User: One leucine on a target helix touches four side chains of the starting minibinder. The target is a stress-response A/B barrel domain-containing protein from Alphaproteobacteria.

Its sequence is MSIKHVVLVEWKDNADEATINDFFNSVSDFVGKIDGVQEVEWGINFTDRAGNFSHAGIVTMDNKETLEKYGPHPLHQAALSIASPILQNIMVVDFVPN

The starting binder is SVKEIRKAIIKLLSVILLQLKLGEYNEEMYEEIKKAYEKAQNAPPDDPEAIEEVIEELMEILEKNPSPAFEAFKEQAAEIMKKLKEAQ

How do they meet?

Expert: The structures and binding changes here are a computational model's predictions, not observations. That leucine is target L80, touched by V15, L18, Q19 and L22 on the binder's first helix. Binder L18 also reaches target S84, L87 and I90, while A69 and F73, on the binder's fourth helix, meet target Q77. Each step is compared with the reference, the best design so far.

User: What happens with K11->N and K21->P, both in the first helix?

Expert: Together they are expected to reduce affinity sharply. Binder K11 rests against target S81 and K21 against target I90, but the variant has no reliable placement. Proline may disrupt the helix, though this step cannot separate the two mutations.

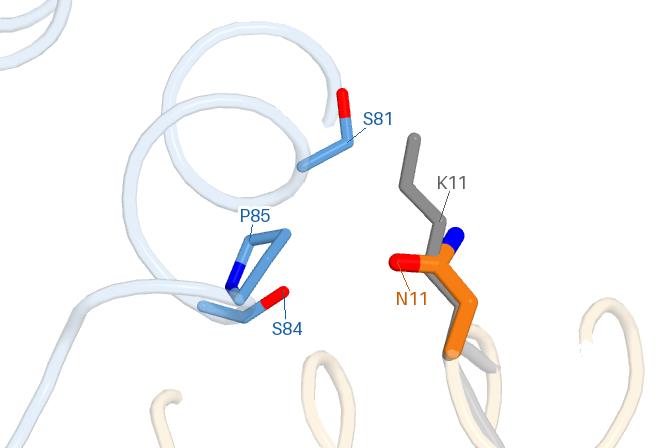
K11->N overlaid on the earlier pose, with the old side chain gray, the new one orange, and target S81, S84 and P85 blue. Throughout, dashed lines are the polar contacts of just the one model drawn; the text counts only contacts that most of the models share.

User: What about Q19->H with F73->V?

Expert: This pair is expected to reduce affinity. In the reference, Q19 hydrogen-bonds to the backbone of target G71, and F73 lies against target Q77. The variant's position is uncertain, and either mutation could be responsible.

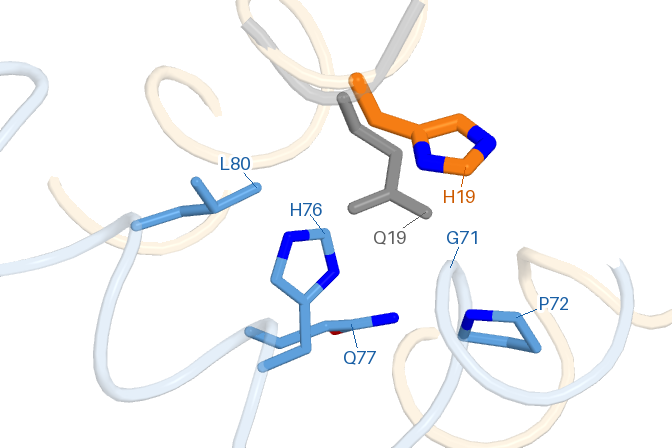
Q19->H beside target G71, P72, H76, Q77 and L80.

User: And F73->H by itself?

Expert: It too is expected to reduce affinity, with no dependable binding pose. Histidine keeps a ring but is smaller and more polar, so it may substitute poorly for phenylalanine against target Q77.

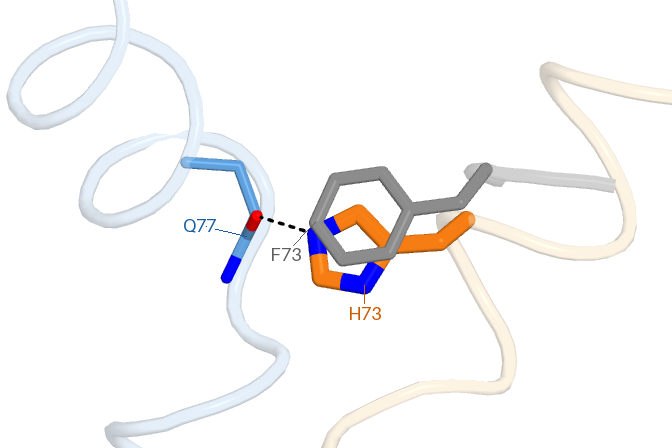
F73->H next to target Q77.

User: How do K11->L and F73->K fare?

Expert: Reduced affinity is expected. A hydrophobic group replaces the lysine by target S81, and a flexible, charged chain replaces the ring by target Q77. The complex is too uncertain to show which matters.

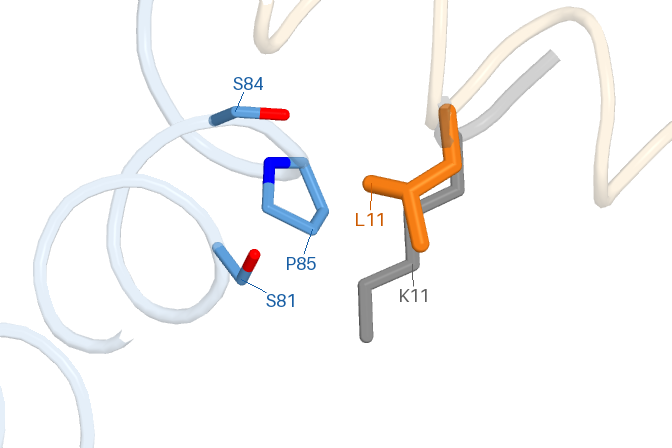
K11->L near target S81, S84 and P85.

User: What does L22->Y do in the first helix?

Expert: The mutation is expected to reduce affinity. Binder L22 nestles against target L80 and I90, and tyrosine's bulky ring may not fit there, though no trustworthy pose shows this.

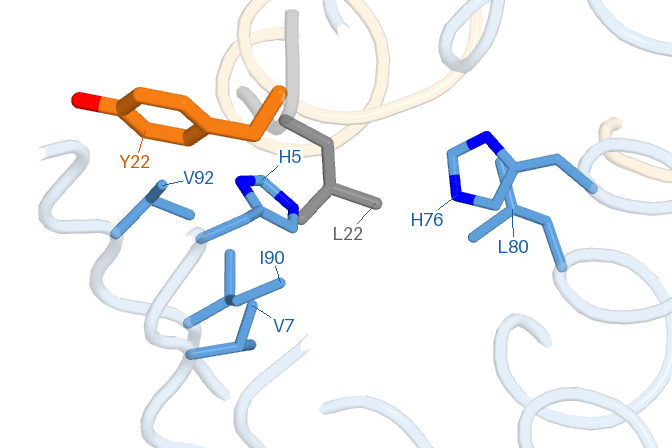
L22->Y among target H5, V7, H76, L80, I90 and V92.

User: And L22->E at the same position?

Expert: This is expected to enhance affinity greatly. Where leucine makes only nonpolar contacts, glutamate hydrogen-bonds to target H5 and H76 and also lies against V92. Its carboxylate can accept a bond from each histidine, which probably explains the gain. Binder Q19 also gains a hydrogen bond to target Q77, while V15 loses contact with target L80. The E22 design becomes the reference.

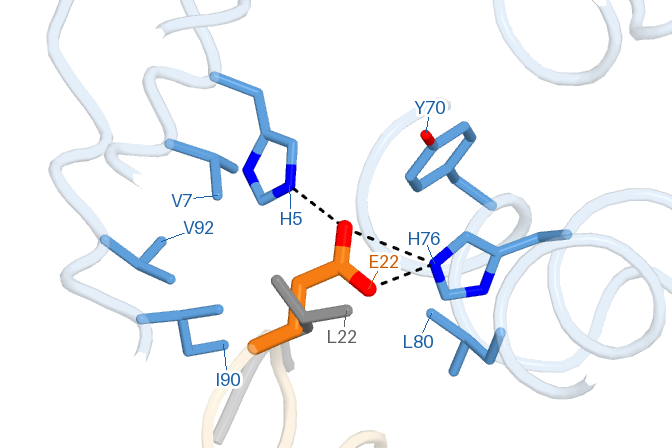
L22->E among target H5, Y70, H76, L80, I90 and V92.

User: With that reference, what about Q19->D?

Expert: A large reduction in affinity is expected. Aspartate still touches target L80 but loses glutamine's hydrogen bonds to G71 and Q77. It is shorter and has no side-chain donor for a backbone carbonyl, both plausible causes. Binder V15 regains target L80, but the backbone bond from binder A69 to target Q77 disappears.

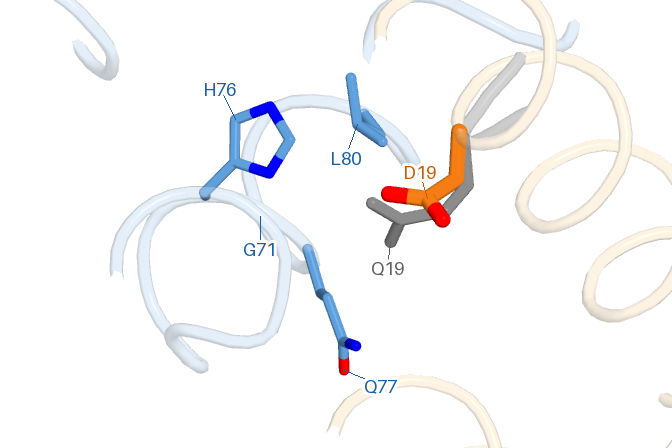
Q19->D beside target G71, H76, Q77 and L80.

User: Suppose E22->K comes with A69->Q.

Expert: That combination is expected to reduce affinity severely, and it leaves the binder without a credible placement. Lysine cannot accept hydrogen bonds from the target's histidines, and glutamine adds bulk beside target P72. Either could contribute.

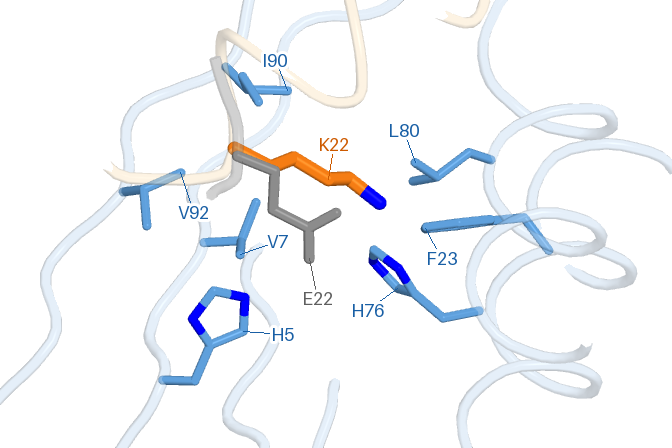
E22->K overlaid on the earlier pose, near target H5, F23, H76, I90 and V92.

User: What does F73->H do now that E22 is present?

Expert: Here it is expected to reduce affinity greatly, and the pose is again unresolved. Both backgrounds favor phenylalanine. Its only target contact is Q77, so it may also help hold the binder's own helices together.

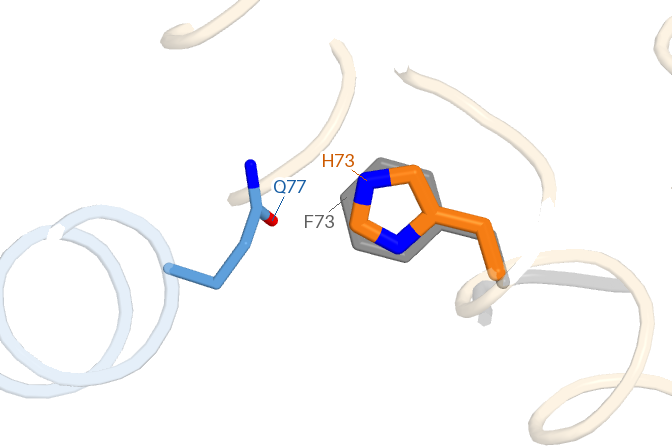
F73->H alongside target Q77.

User: And K11->N without the proline?

Expert: Alone, it is expected to reduce affinity steeply. In this reference, lysine only grazes target S81 and P85, and asparagine just brushes S84. Such faint contacts do not explain the result. Asparagine's poorer fit to helical backbones is one possibility.

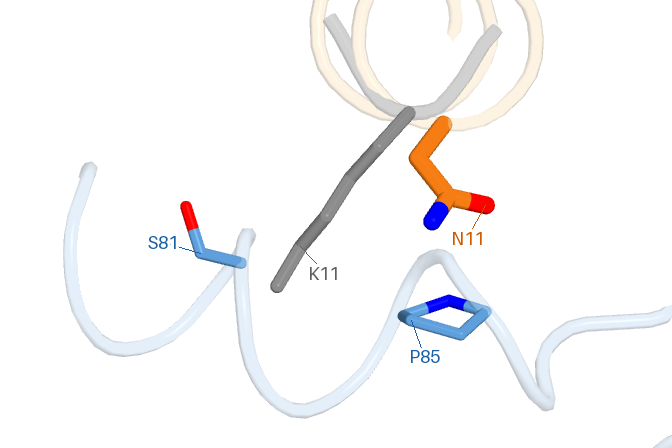
K11->N near target S81 and P85.

User: How about Q19->N together with A69->S?

Expert: The pair is expected to reduce affinity by a wide margin. Asparagine keeps the amide but is one carbon shorter, perhaps too short to link target G71 and Q77. That is tentative, since the pose is unreliable and position 69 changes too.

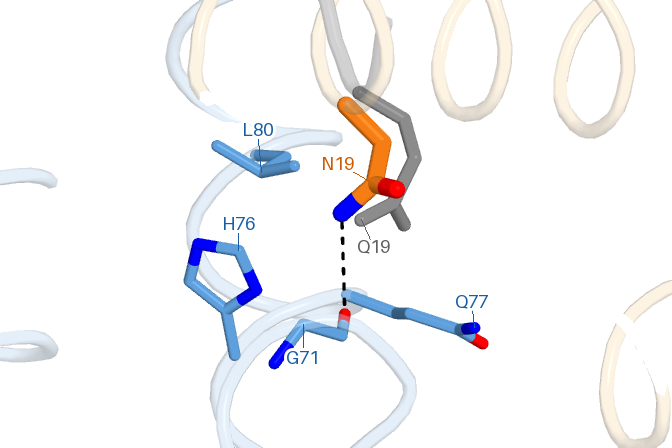
Q19->N beside target G71, H76, Q77 and L80.

User: What follows from V15->R and F73->M?

Expert: They are expected to reduce affinity strongly. Valine simply touches target S81, whereas arginine hydrogen-bonds to S81 and the Q77 backbone and lies against L80. However, methionine hardly reaches target Q77. Binder S14 and K21 also lose their hydrogen bonds to target S84 and N89, respectively, and Q19 leaves target L80. New bonds in one place can come with losses across the interface.

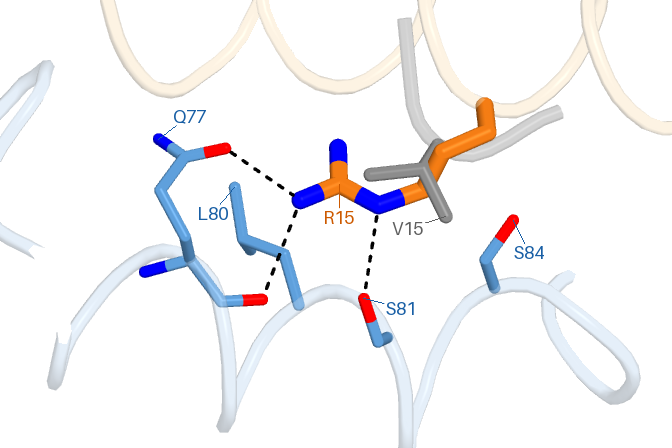
V15->R by target Q77, L80, S81 and S84.

User: And E22->T with F73->S?

Expert: Affinity is expected to be much reduced, and no convincing complex emerges. Threonine is probably too short to bridge target H5 and H76, while serine removes the ring beside target Q77. Their separate effects are unknown.

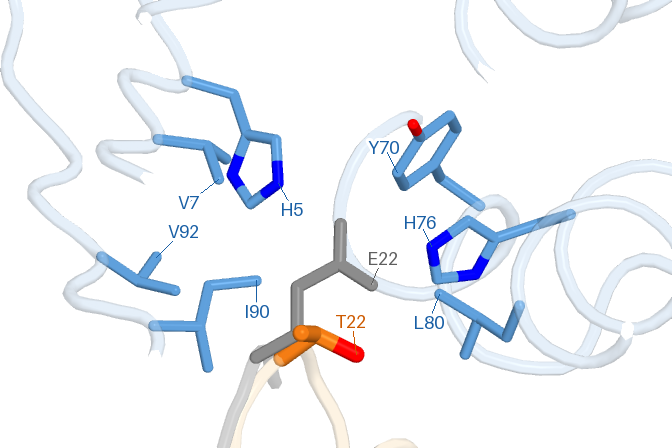
E22->T among target H5, Y70, H76, I90 and V92.

User: What does A69->S do alone, in the fourth helix?

Expert: It is expected to reduce affinity. Serine keeps alanine's contact with target P72 and its backbone hydrogen bond to Q77, but the hydroxyl finds no partner on the target. Binder Q19 loses its own bond to target Q77, which may account for the cost.

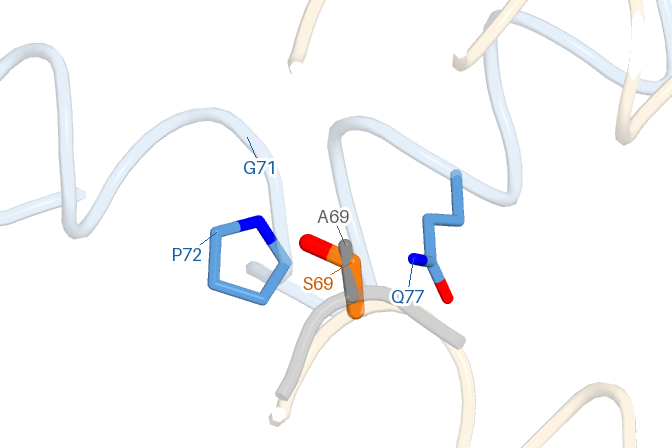
A69->S beside target G71, P72 and Q77.

User: What about E22->P?

Expert: Proline is expected to reduce affinity heavily, with no well-defined pose. It removes the carboxylate that bonds to target H5 and H76, and it may distort the binder's first helix as well.

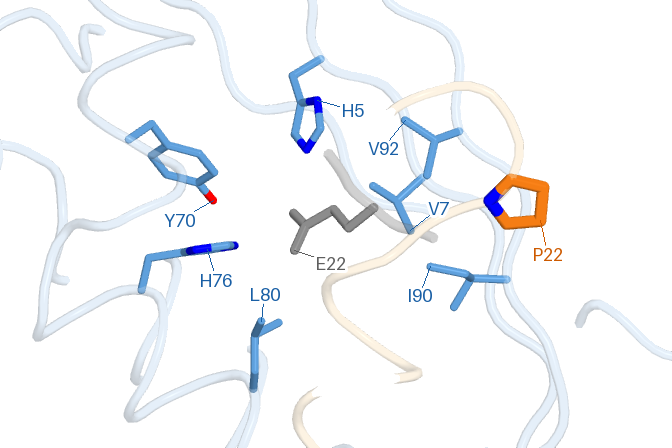
E22->P overlaid on the earlier pose, among target H5, Y70, H76, I90 and V92.

User: How does V15->L compare with the reference?

Expert: Leucine is expected to reduce affinity. It adds target L80 and S84 to valine's contact with S81, yet the hydrogen bonds from binder S14 and K21 to target S84 and N89 vanish. They also vanish in the arginine variant, suggesting that a larger side chain here nudges the helix out of position.

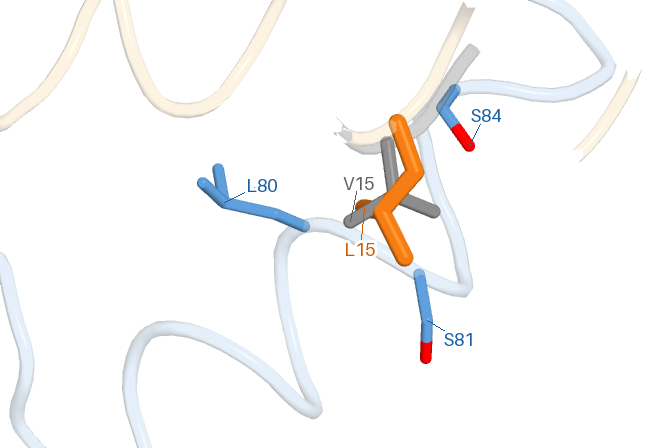
V15->L against target L80, S81 and S84.

User: And A69->F?

Expert: The expectation is greatly reduced affinity. The ring touches target E68 and G71 as well as P72, but the backbone bond to Q77 is gone. Binder Q19 loses its bond to target Q77 too, and E22 no longer fits snugly against target H76. The extra bulk seems to displace the binder.

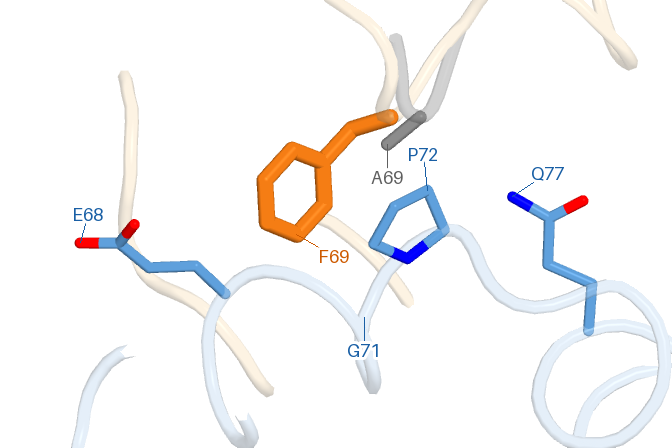
A69->F near target E68, G71, P72 and Q77.

User: What happens with G23->V, in the first helix, plus A69->S?

Expert: Together they are expected to enhance affinity. Glycine has no stable target contact, whereas valine settles against target Y70, G71 and H76. Serine behaves as before, keeping alanine's contacts while binder Q19 loses its bond to target Q77. Since A69->S alone is unfavorable in the same background, the gain most likely comes from valine covering unused surface. Both mutations enter the reference.

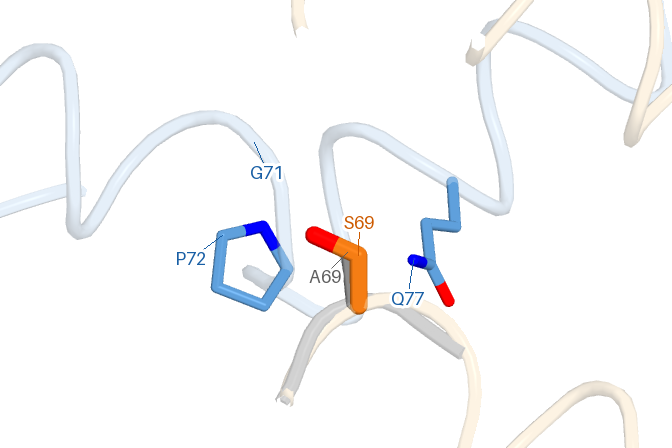
A69->S with target G71, P72 and Q77.

User: What does S14->G do in the first helix?

Expert: It is expected to leave affinity about unchanged. Serine's hydrogen bond to target S84 gives way to a glancing contact, so that bond appears to contribute little, perhaps because water can replace it. The reference keeps S14.

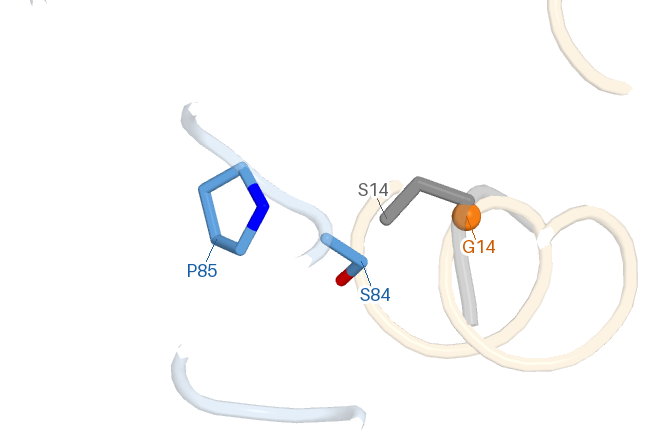
S14->G near target S84 and P85.

User: Which design is best overall?

Expert: The one carrying L22->E, G23->V and A69->S. It has a confidently modelled interface and is expected to bind much more tightly than the start.

Its sequence is SVKEIRKAIIKLLSVILLQLKEVEYNEEMYEEIKKAYEKAQNAPPDDPEAIEEVIEELMEILEKNPSPSFEAFKEQAAEIMKKLKEAQ

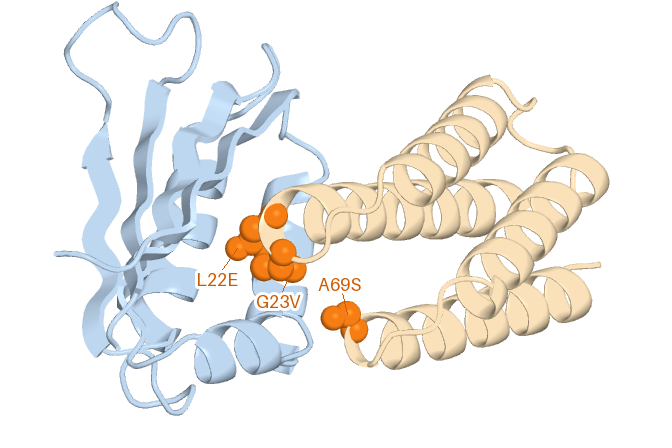
The whole final complex, with the target pale blue, the binder pale orange and the side chains that differ from the start as orange spheres.

User: So what does this target want from a binder?

Expert: The predictions favor a helix that covers the target's hydrophobic patch and satisfies the polar groups beside it. Binder L18 covers target L80, L87 and I90, though no step tests it. Position 22 favors glutamate, which reaches both target H5 and H76, and position 23 a compact hydrophobic group such as valine against target Y70, G71 and H76. Position 19 favors glutamine's long amide for the target's G71 backbone, and position 15 suits valine better than larger residues. K11 is worth keeping despite its light contacts, while the hydroxyl of S14 appears dispensable.

On the fourth helix, the predictions favor phenylalanine at 73 and a small residue at 69, where alanine beats serine in the direct comparison. They disfavor proline in the first helix, tyrosine at 22, shorter side chains at 19, and bulk at 15 or 69 that adds contacts at the expense of existing hydrogen bonds.